The target is a glyoxalase-like domain-containing protein from Geodermatophilaceae.

Target sequence: MSDVRASPILPVSDLDRALEHYAALGFLTSRWSEDYGFAAWRGLELHLSVHEGHDPLRTASAVFLHVPDPDAVHAQWSAAGIGRDLAPEDKPWHVREGAHIDDDGNLLRYGGPIASPS

Starting binder sequence: GYIKISREEFEELLFQFSRFYNVDVYEDENGYYFYSEEDGWEYSFEFDEEEGIYDTDEYGNEEAEEVFDEFLDFVEWSYEYFLKRR

Predicted starting complex, target first:
Amino acid sequence: MSDVRASPILPVSDLDRALEHYAALGFLTSRWSEDYGFAAWRGLELHLSVHEGHDPLRTASAVFLHVPDPDAVHAQWSAAGIGRDLAPEDKPWHVREGAHIDDDGNLLRYGGPIASPS
Amino acid sequence: GYIKISREEFEELLFQFSRFYNVDVYEDENGYYFYSEEDGWEYSFEFDEEEGIYDTDEYGNEEAEEVFDEFLDFVEWSYEYFLKRR
Repeated sequence: MSDVRASPILPVSDLDRALEHYAALGFLTSRWSEDYGFAAWRGLELHLSVHEGHDPLRTASAVFLHVPDPDAVHAQWSAAGIGRDLAPEDKPWHVREGAHIDDDGNLLRYGGPIASPS
Repeated sequence: GYIKISREEFEELLFQFSRFYNVDVYEDENGYYFYSEEDGWEYSFEFDEEEGIYDTDEYGNEEAEEVFDEFLDFVEWSYEYFLKRR
């Protein structure tokens, strides 16, 4: 069992707007400074870092979240009506995967096991 | 509403669509293409600053057409959420 953990650092243009975005998705947010904050959700901790001149159309930041129930994540995040949500689909790499794109162009992919018939 | 974008903006949107939707894209001297090796299709389209984005595909596959339609919807959404904030 590894004791190493990761906290993805996502670039943003406006910290207040980013904190509000993640709070609306259900994250617990906090501010560290004028240009740095945190968003926590189910053991995941995201860092939100202000970058002047950040351009959502020129960024490539992404994370892949391993979740037990991607359909439940989609239901929760899409209900907020913010950003853009891609509904989960069974992917060729044997994961059921959805995605959320925030207002800063950050791509939050999330996937879990394809449901087995019972 | 009316959306007019530059070729540079079109290419930026195409890059982000490819990344967000996990859709493969290439370009040659004839235009732009979405494709899927797994599902065995390709869909051609073009961009002109006067006419906008338009398909040039001769043998539409339903899945390919859905991807192209999704791209057009993404462009409209991105105008509101990304381009207007520049």

Every structure and outcome here is computed rather than measured, with each effect judged by comparing predicted interfaces.

## Mutant 1

What happens when the binder takes Phe15Met and Arg85Ala together? The mutant comes out far behind in the prediction, with no reliable binding pose. Phe15, in helix 1, only grazes target Leu57 and Thr59, while the loop residue Arg85 lies against target Asp103 and hydrogen-bonds to its backbone. Either replacement could be responsible.

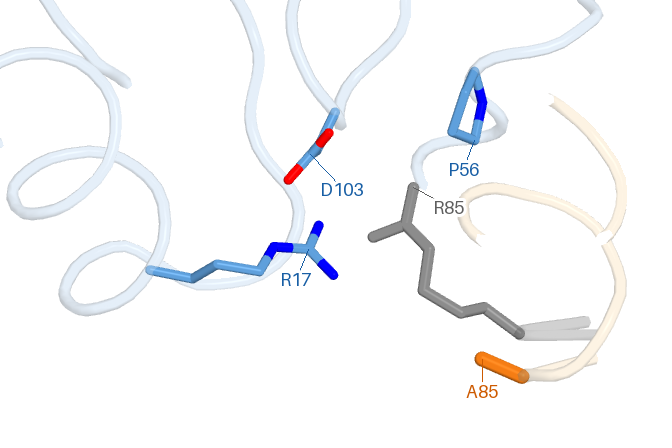
Arg85Ala near target Arg17, Pro56 and Asp103, with the old side chain gray, the new one orange and target residues blue. Here and below, any dashes link polar atoms that lie close in one sampled model; a bond that most other predictions lack is treated as absent in the text.

## Mutant 2

How does Trp77Tyr, in helix 2, fare? It is predicted to be very harmful. Tyrosine keeps tryptophan's contact with target Gly83 and Arg84 and adds a hydrogen bond to target Asp103, but binder Glu70 loses its salt bridge to Arg84. The broader tryptophan ring probably seats this helix better.

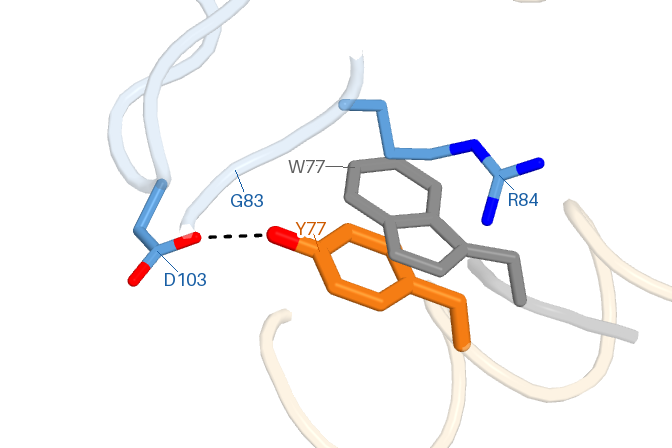
Trp77Tyr with target Gly83, Arg84 and Asp103.

## Mutant 3

What do Glu12Asp and Asn22Tyr do as a pair? They are predicted to be harmless, and the parent sequence is kept. The shorter Asp12 preserves the salt bridge to target Arg58 and avoids the like charge of target Asp55. Tyr22 rests on target Trp93, which asparagine hardly reaches, yet there is no net gain.

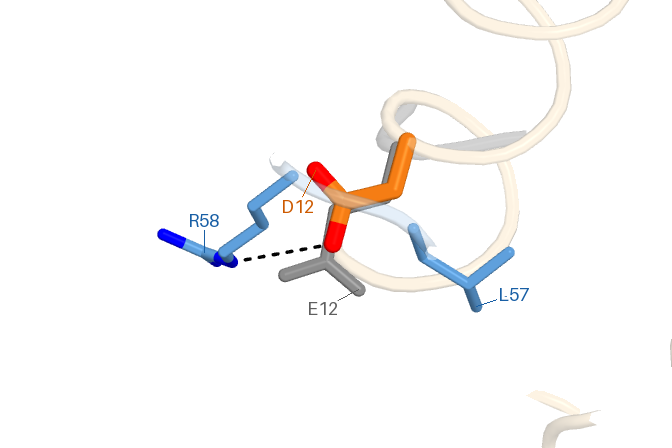
Glu12Asp with target Leu57 and Arg58.

## Mutant 4

What is the effect of Gln16Trp in helix 1? The mutant is expected to be a much weaker binder, and the model cannot place it with confidence. Gln16 hydrogen-bonds to the backbone of target Pro56, Leu57 and Thr59. A bulky ring probably cannot reproduce the fit of a slender amide against this loop.

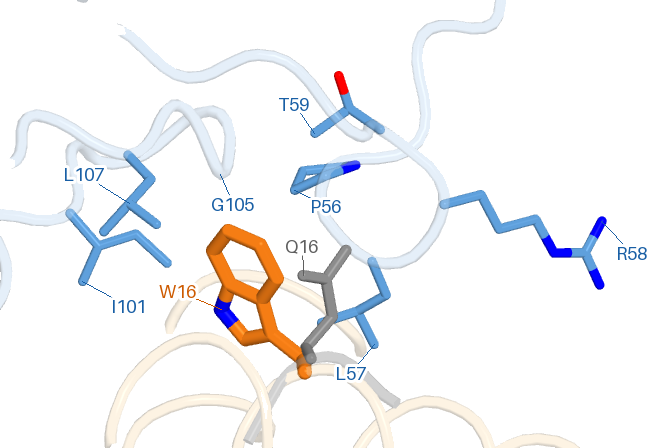
Gln16Trp with the target's Pro56 to Thr59 loop, Ile101, Gly105 and Leu107.

## Mutant 5

Where does Glu12Ile leave the design? It comes out far behind in the prediction. Isoleucine lies against target Leu57 and Arg58 but cannot form glutamate's salt bridge, and new hydrogen bonds from binder Tyr81 do not compensate. A branched, hydrophobic side chain may be a poor match beside this charged loop.

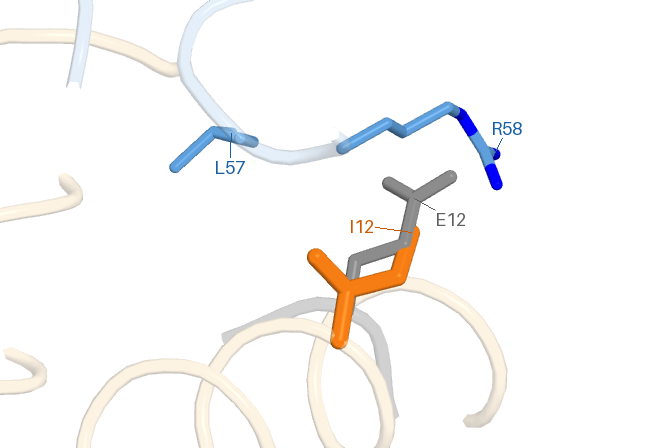
Glu12Ile with target Leu57 and Arg58.

## Mutant 6

How does the binder respond to Arg85Pro? The change is predicted to be very harmful. Proline gives up arginine's hold on target Asp103, and neighboring binder Arg86 loses its salt bridge to target Asp55. Proline's rigid backbone may redirect the tail, though losing the arginine side chain could itself be enough.

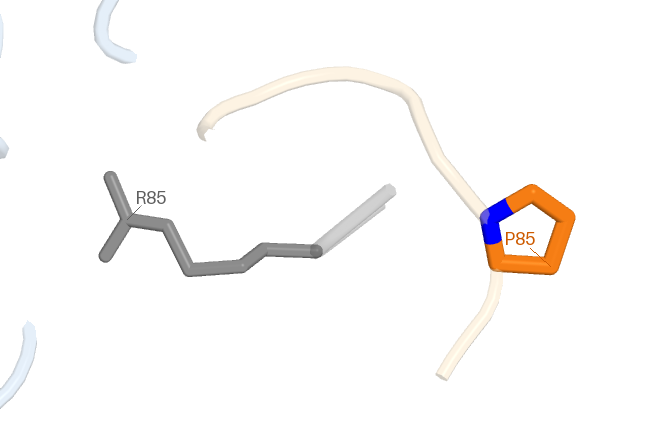
Arg85Pro, with the old binder laid onto the new pose and no target residue close enough to draw.

## Mutant 7

What follows from combining Glu12Lys and Phe20His? A much weaker binder is expected, and no dependable pose emerges. Lysine puts a positive charge where glutamate pairs with target Arg58. Histidine brings polarity where phenylalanine covers target Ile101, Gly105 and Leu107. Both are plausible causes, and this mutant cannot separate them.

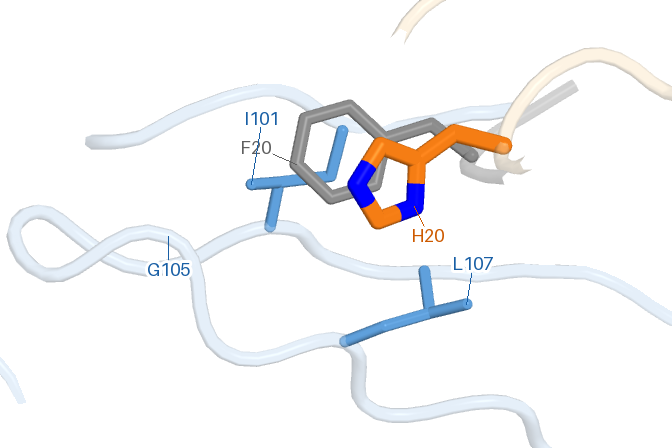
Phe20His with target Ile101, Gly105 and Leu107.

## Mutant 8

What does Phe15Glu do by itself? It comes out behind in the prediction. Phenylalanine's light touch on target Leu57 and Thr59 disappears, as does binder Gln16's hydrogen bond to the Leu57 backbone. Phe15 may therefore help indirectly, by positioning its neighbor.

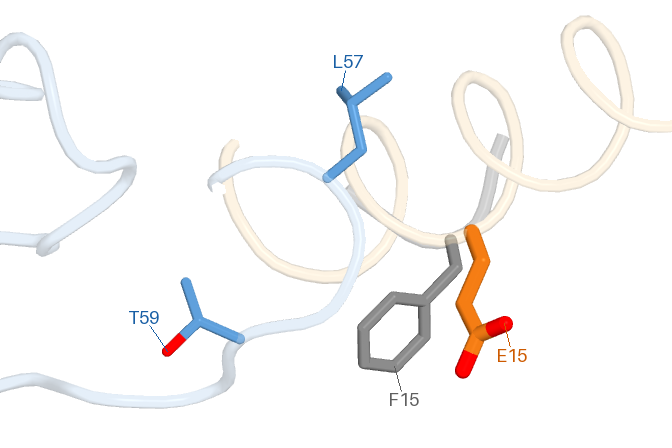
Phe15Glu with target Leu57 and Thr59.

## Mutant 9

How does Trp77Phe compare with the parent sequence? It is expected to be a far weaker binder, lacking any trustworthy pose. Phenylalanine, like tyrosine, offers less surface than tryptophan to target Gly83 and Arg84. Being aromatic is apparently not enough here.

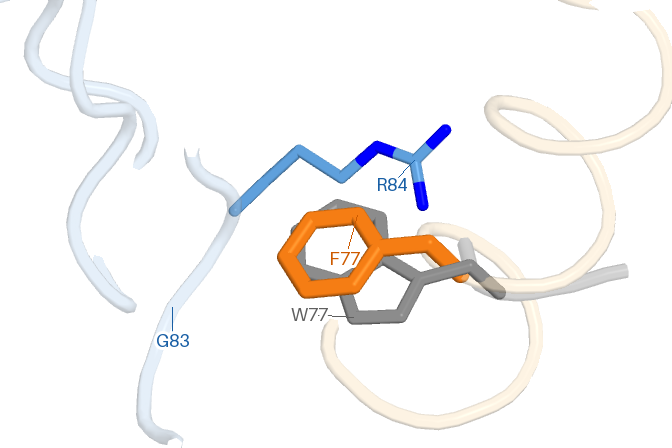
Trp77Phe with target Gly83 and Arg84.

## Mutant 10

What comes of Gln16Asn with Arg85Asp? Together they are predicted to be very harmful. Asn16 keeps the hydrogen bond to the target's Leu57 backbone but loses those to Pro56 and Thr59, perhaps for lack of reach. Binder Asp85 makes no lasting contact, and its charge may be unwelcome near target Asp103. Neither change is tested alone.

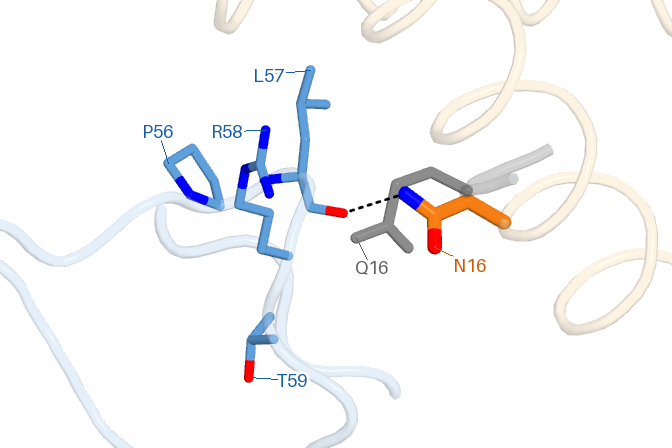
Gln16Asn with target Pro56, Leu57, Arg58 and Thr59.

## Mutant 11

How do Phe15Trp and Gln16Leu fare side by side? The mutant comes out far behind in the prediction. Trp15 finds no stable contact, and Leu16 touches target Ile101 in place of glutamine's backbone hydrogen bonds. Binder Arg19 also loses its bond to target Gly105. The missing amide is a likely cause, although Trp15 may contribute.

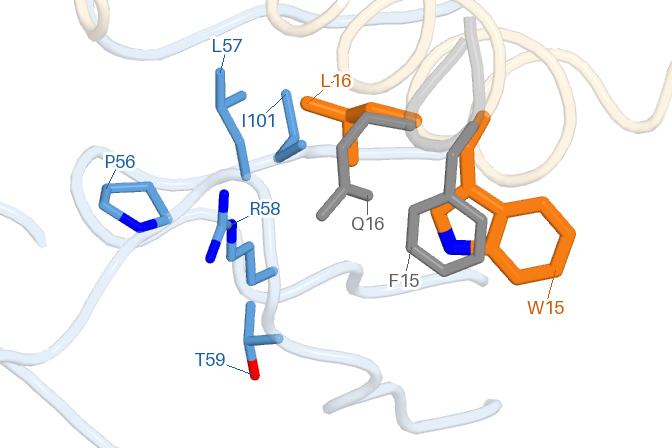
Gln16Leu and Phe15Trp with the target's Pro56 to Thr59 loop and Ile101.

## Mutant 12

What is the outcome of Phe15Leu plus Phe82Met? The mutant is expected to be a weaker binder. In helix 2, Met82 reaches only target Pro56, whereas phenylalanine also covers Leu57 and Asp103. Leu15 has no regular contact, and binder Gln16 again loses its bond to Leu57. Both rings may matter.

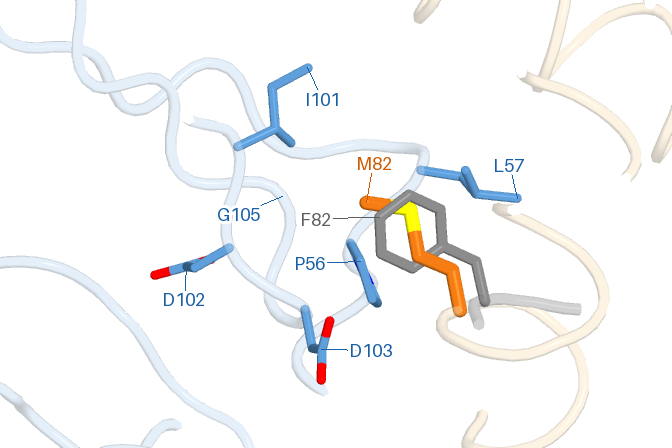
Phe82Met with target Pro56, Leu57, Ile101, Asp103 and Gly105.

## Mutant 13

What happens with Trp77Leu and Leu83Phe? The pair is predicted to be very harmful. Binder Phe83 meets target Leu57 as leucine does, but Leu77 leaves target Gly83 and scarcely reaches Arg84, to which binder Tyr21 loses its hydrogen bond. The earlier single changes at position 77 make the loss of tryptophan the likelier cause.

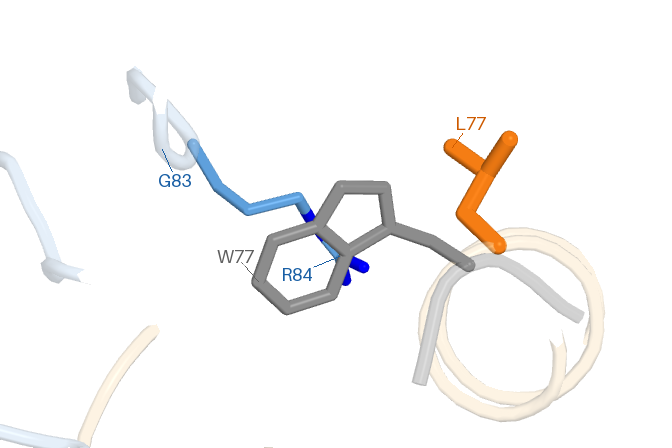
Trp77Leu with target Gly83 and Arg84.

## Mutant 14

Where do Arg19Gln and Arg85Leu take the design? It comes out far behind in the prediction, without a convincing pose. Arg19, in helix 1, hydrogen-bonds to the backbone of target Thr59, Ser61 and Gly105, a span the shorter glutamine probably cannot cover. Arg85's contact with target Asp103 is also at stake, so the cause remains open.

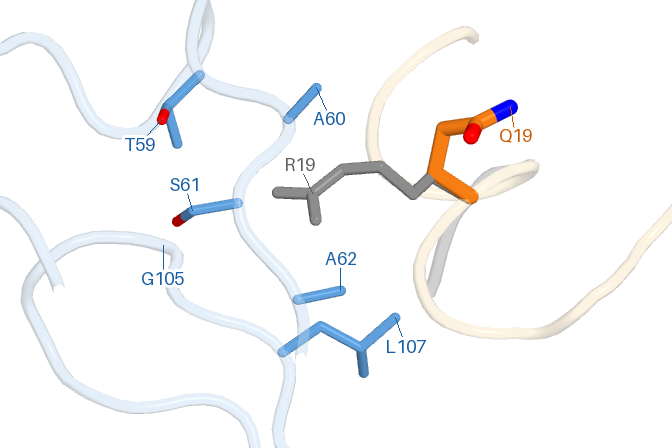
Arg19Gln, laid onto the earlier design's pose, with target Thr59, Ala60, Ser61, Gly105 and Leu107.

## Mutant 15

What is the effect of Phe82Tyr? It comes out ahead in the prediction, and this mutant becomes the parent sequence. Tyrosine keeps the ring's contacts with target Pro56, Leu57 and Asp103, reaches Gly105, and hydrogen-bonds to the Asp102 backbone. Adding a hydroxyl while preserving the ring probably explains the gain, which comes even though binder Asp73 loses its salt bridge to target Arg84.

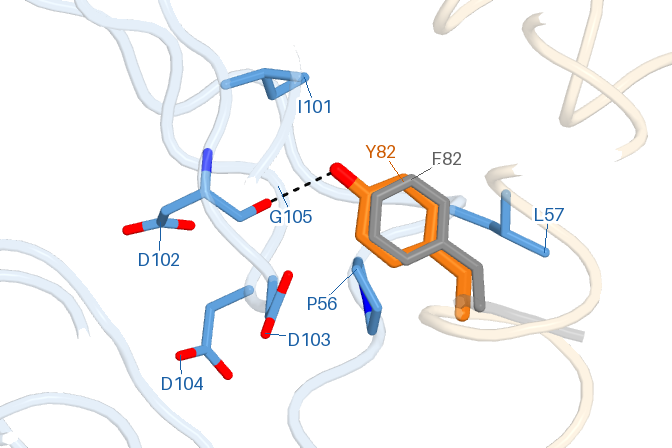
Phe82Tyr with target Pro56, Leu57 and Ile101 through Gly105.

## Mutant 16

How do Glu8Lys and Phe20Tyr fare together? They are predicted to be harmful. In helix 1, Lys8 turns a salt bridge with target Arg58 into a meeting of like charges. In the parent sequence, Phe20 spreads over target Arg84 to Leu86, Ala99 to Ile101, and Leu107. Tyr20 gains a hydrogen bond to the target's Gly105 backbone but covers only Ile101, Gly105 and Leu107. Repulsion or lost packing could account for the result.

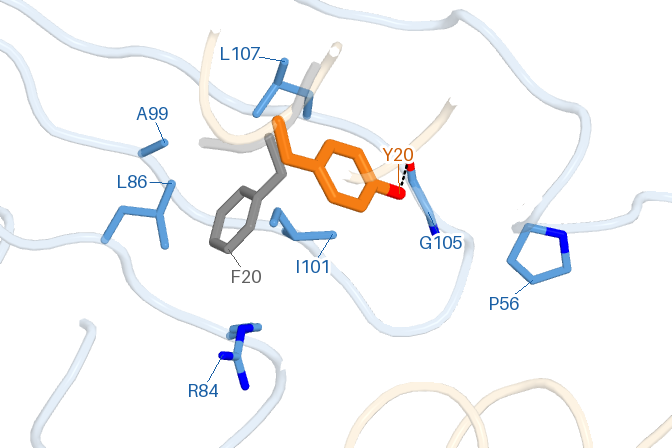
Phe20Tyr with target Arg84, Leu86, Ala99, Ile101, Gly105 and Leu107.

## Mutant 17

What does Val67Ser do in helix 2? It is predicted to be harmless and is not carried forward. Neither side chain has a persistent contact with the target, which probably explains the tolerance. Elsewhere, binder Phe74 picks up target Arg84 while binder Tyr82 leaves target Gly105.

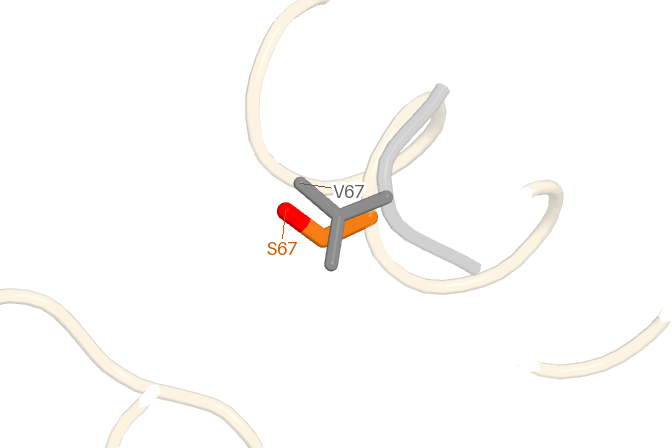
Val67Ser, with no target residue close enough to draw.

## Mutant 18

What comes of Glu12Asn with Tyr81Leu? The mutant is expected to be a stronger binder and becomes the parent sequence. Asn12 stays on target Leu57, giving up both the salt bridge to Arg58 and the like charge near Asp55. Leu81, in helix 2, rests on target Asp103 as tyrosine does. Binder Tyr82 gains a hydrogen bond to the Asp103 backbone and Phe74 meets target Arg84, although Gln16 and Tyr21 lose bonds to target Pro56 and Arg84, respectively. Neither change can be credited alone, but position 12 evidently does not require a salt bridge.

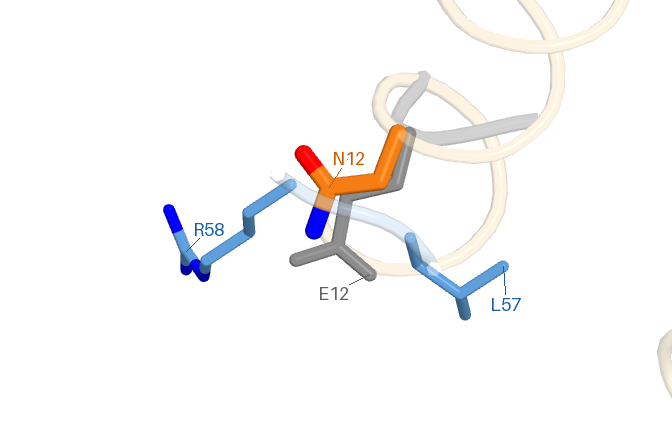
Glu12Asn with target Leu57 and Arg58.

## Mutant 19

How does Asn12Ile compare with the parent sequence? It comes out far behind in the prediction and is dropped. Both side chains touch target Leu57, so direct contacts explain little. Binder Arg19 loses its hydrogen bond to the target's Thr59 backbone, while binder Asn22 gains contact with target Trp93. Isoleucine's branched, hydrophobic shape may unsettle helix 1.

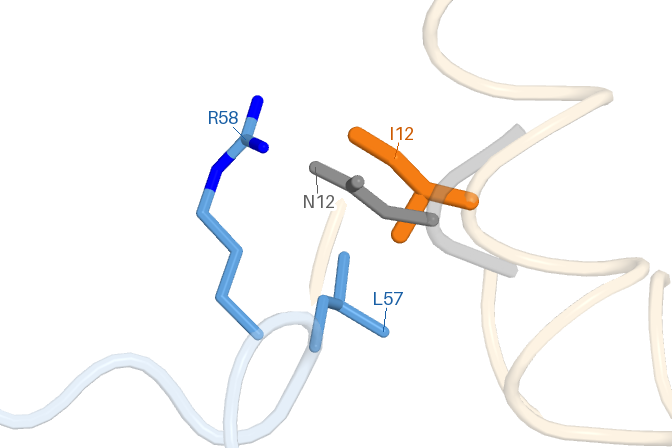
Asn12Ile with target Leu57 and Arg58.

## What the target wants

The best design carries Glu12Asn, Tyr81Leu and Phe82Tyr. It comes out far ahead of the start in the prediction, with a confidently modelled interface.

Final binder sequence: GYIKISREEFENLLFQFSRFYNVDVYEDENGYYFYSEEDGWEYSFEFDEEEGIYDTDEYGNEEAEEVFDEFLDFVEWSYELYLKRR

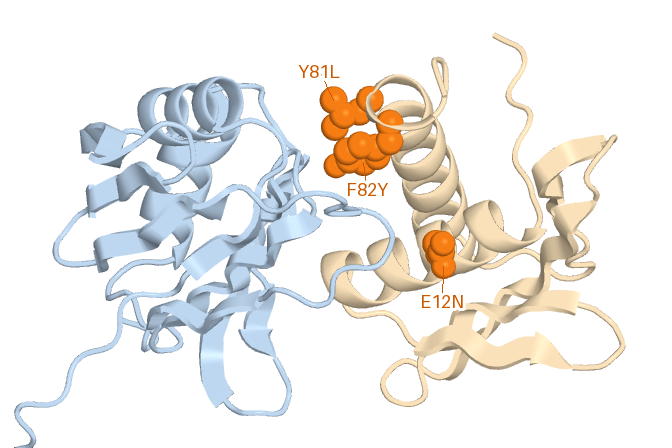
The final complex, with the target pale blue, the binder pale orange and side chains that differ from the start as orange spheres.

In helix 1, the predictions favor side chains that bond to the target's backbone: Gln16 for Leu57 and Thr59, and Arg19 for Thr59, Ser61 and Gly105. They also favor Phe20 over the target's hydrophobic Leu86, Ala99 and Ile101, Glu8 opposite target Arg58, and the supporting ring of Phe15. The case for Glu8, Arg19 and Phe20 rests on contacts and paired changes only. Binder position 12 accepts glutamate and, in paired changes, the smaller polar aspartate or asparagine.

In helix 2, the predictions favor the large ring of Trp77 against target Gly83 and Arg84, and Tyr82, which combines packing on target Pro56 and Leu57 with a backbone hydrogen bond near Asp103. Leucine is compatible with binder position 81, and position 67 tolerates serine.

The predictions argue against isoleucine at binder position 12, glutamate at 15, tryptophan at 16, smaller side chains at 77 and proline at 85. Less certainly, they discourage lysine facing target Arg58, polar rings at binder position 20, and any other replacement of Gln16 or Arg85, although Arg85 is not among the final design's contacts.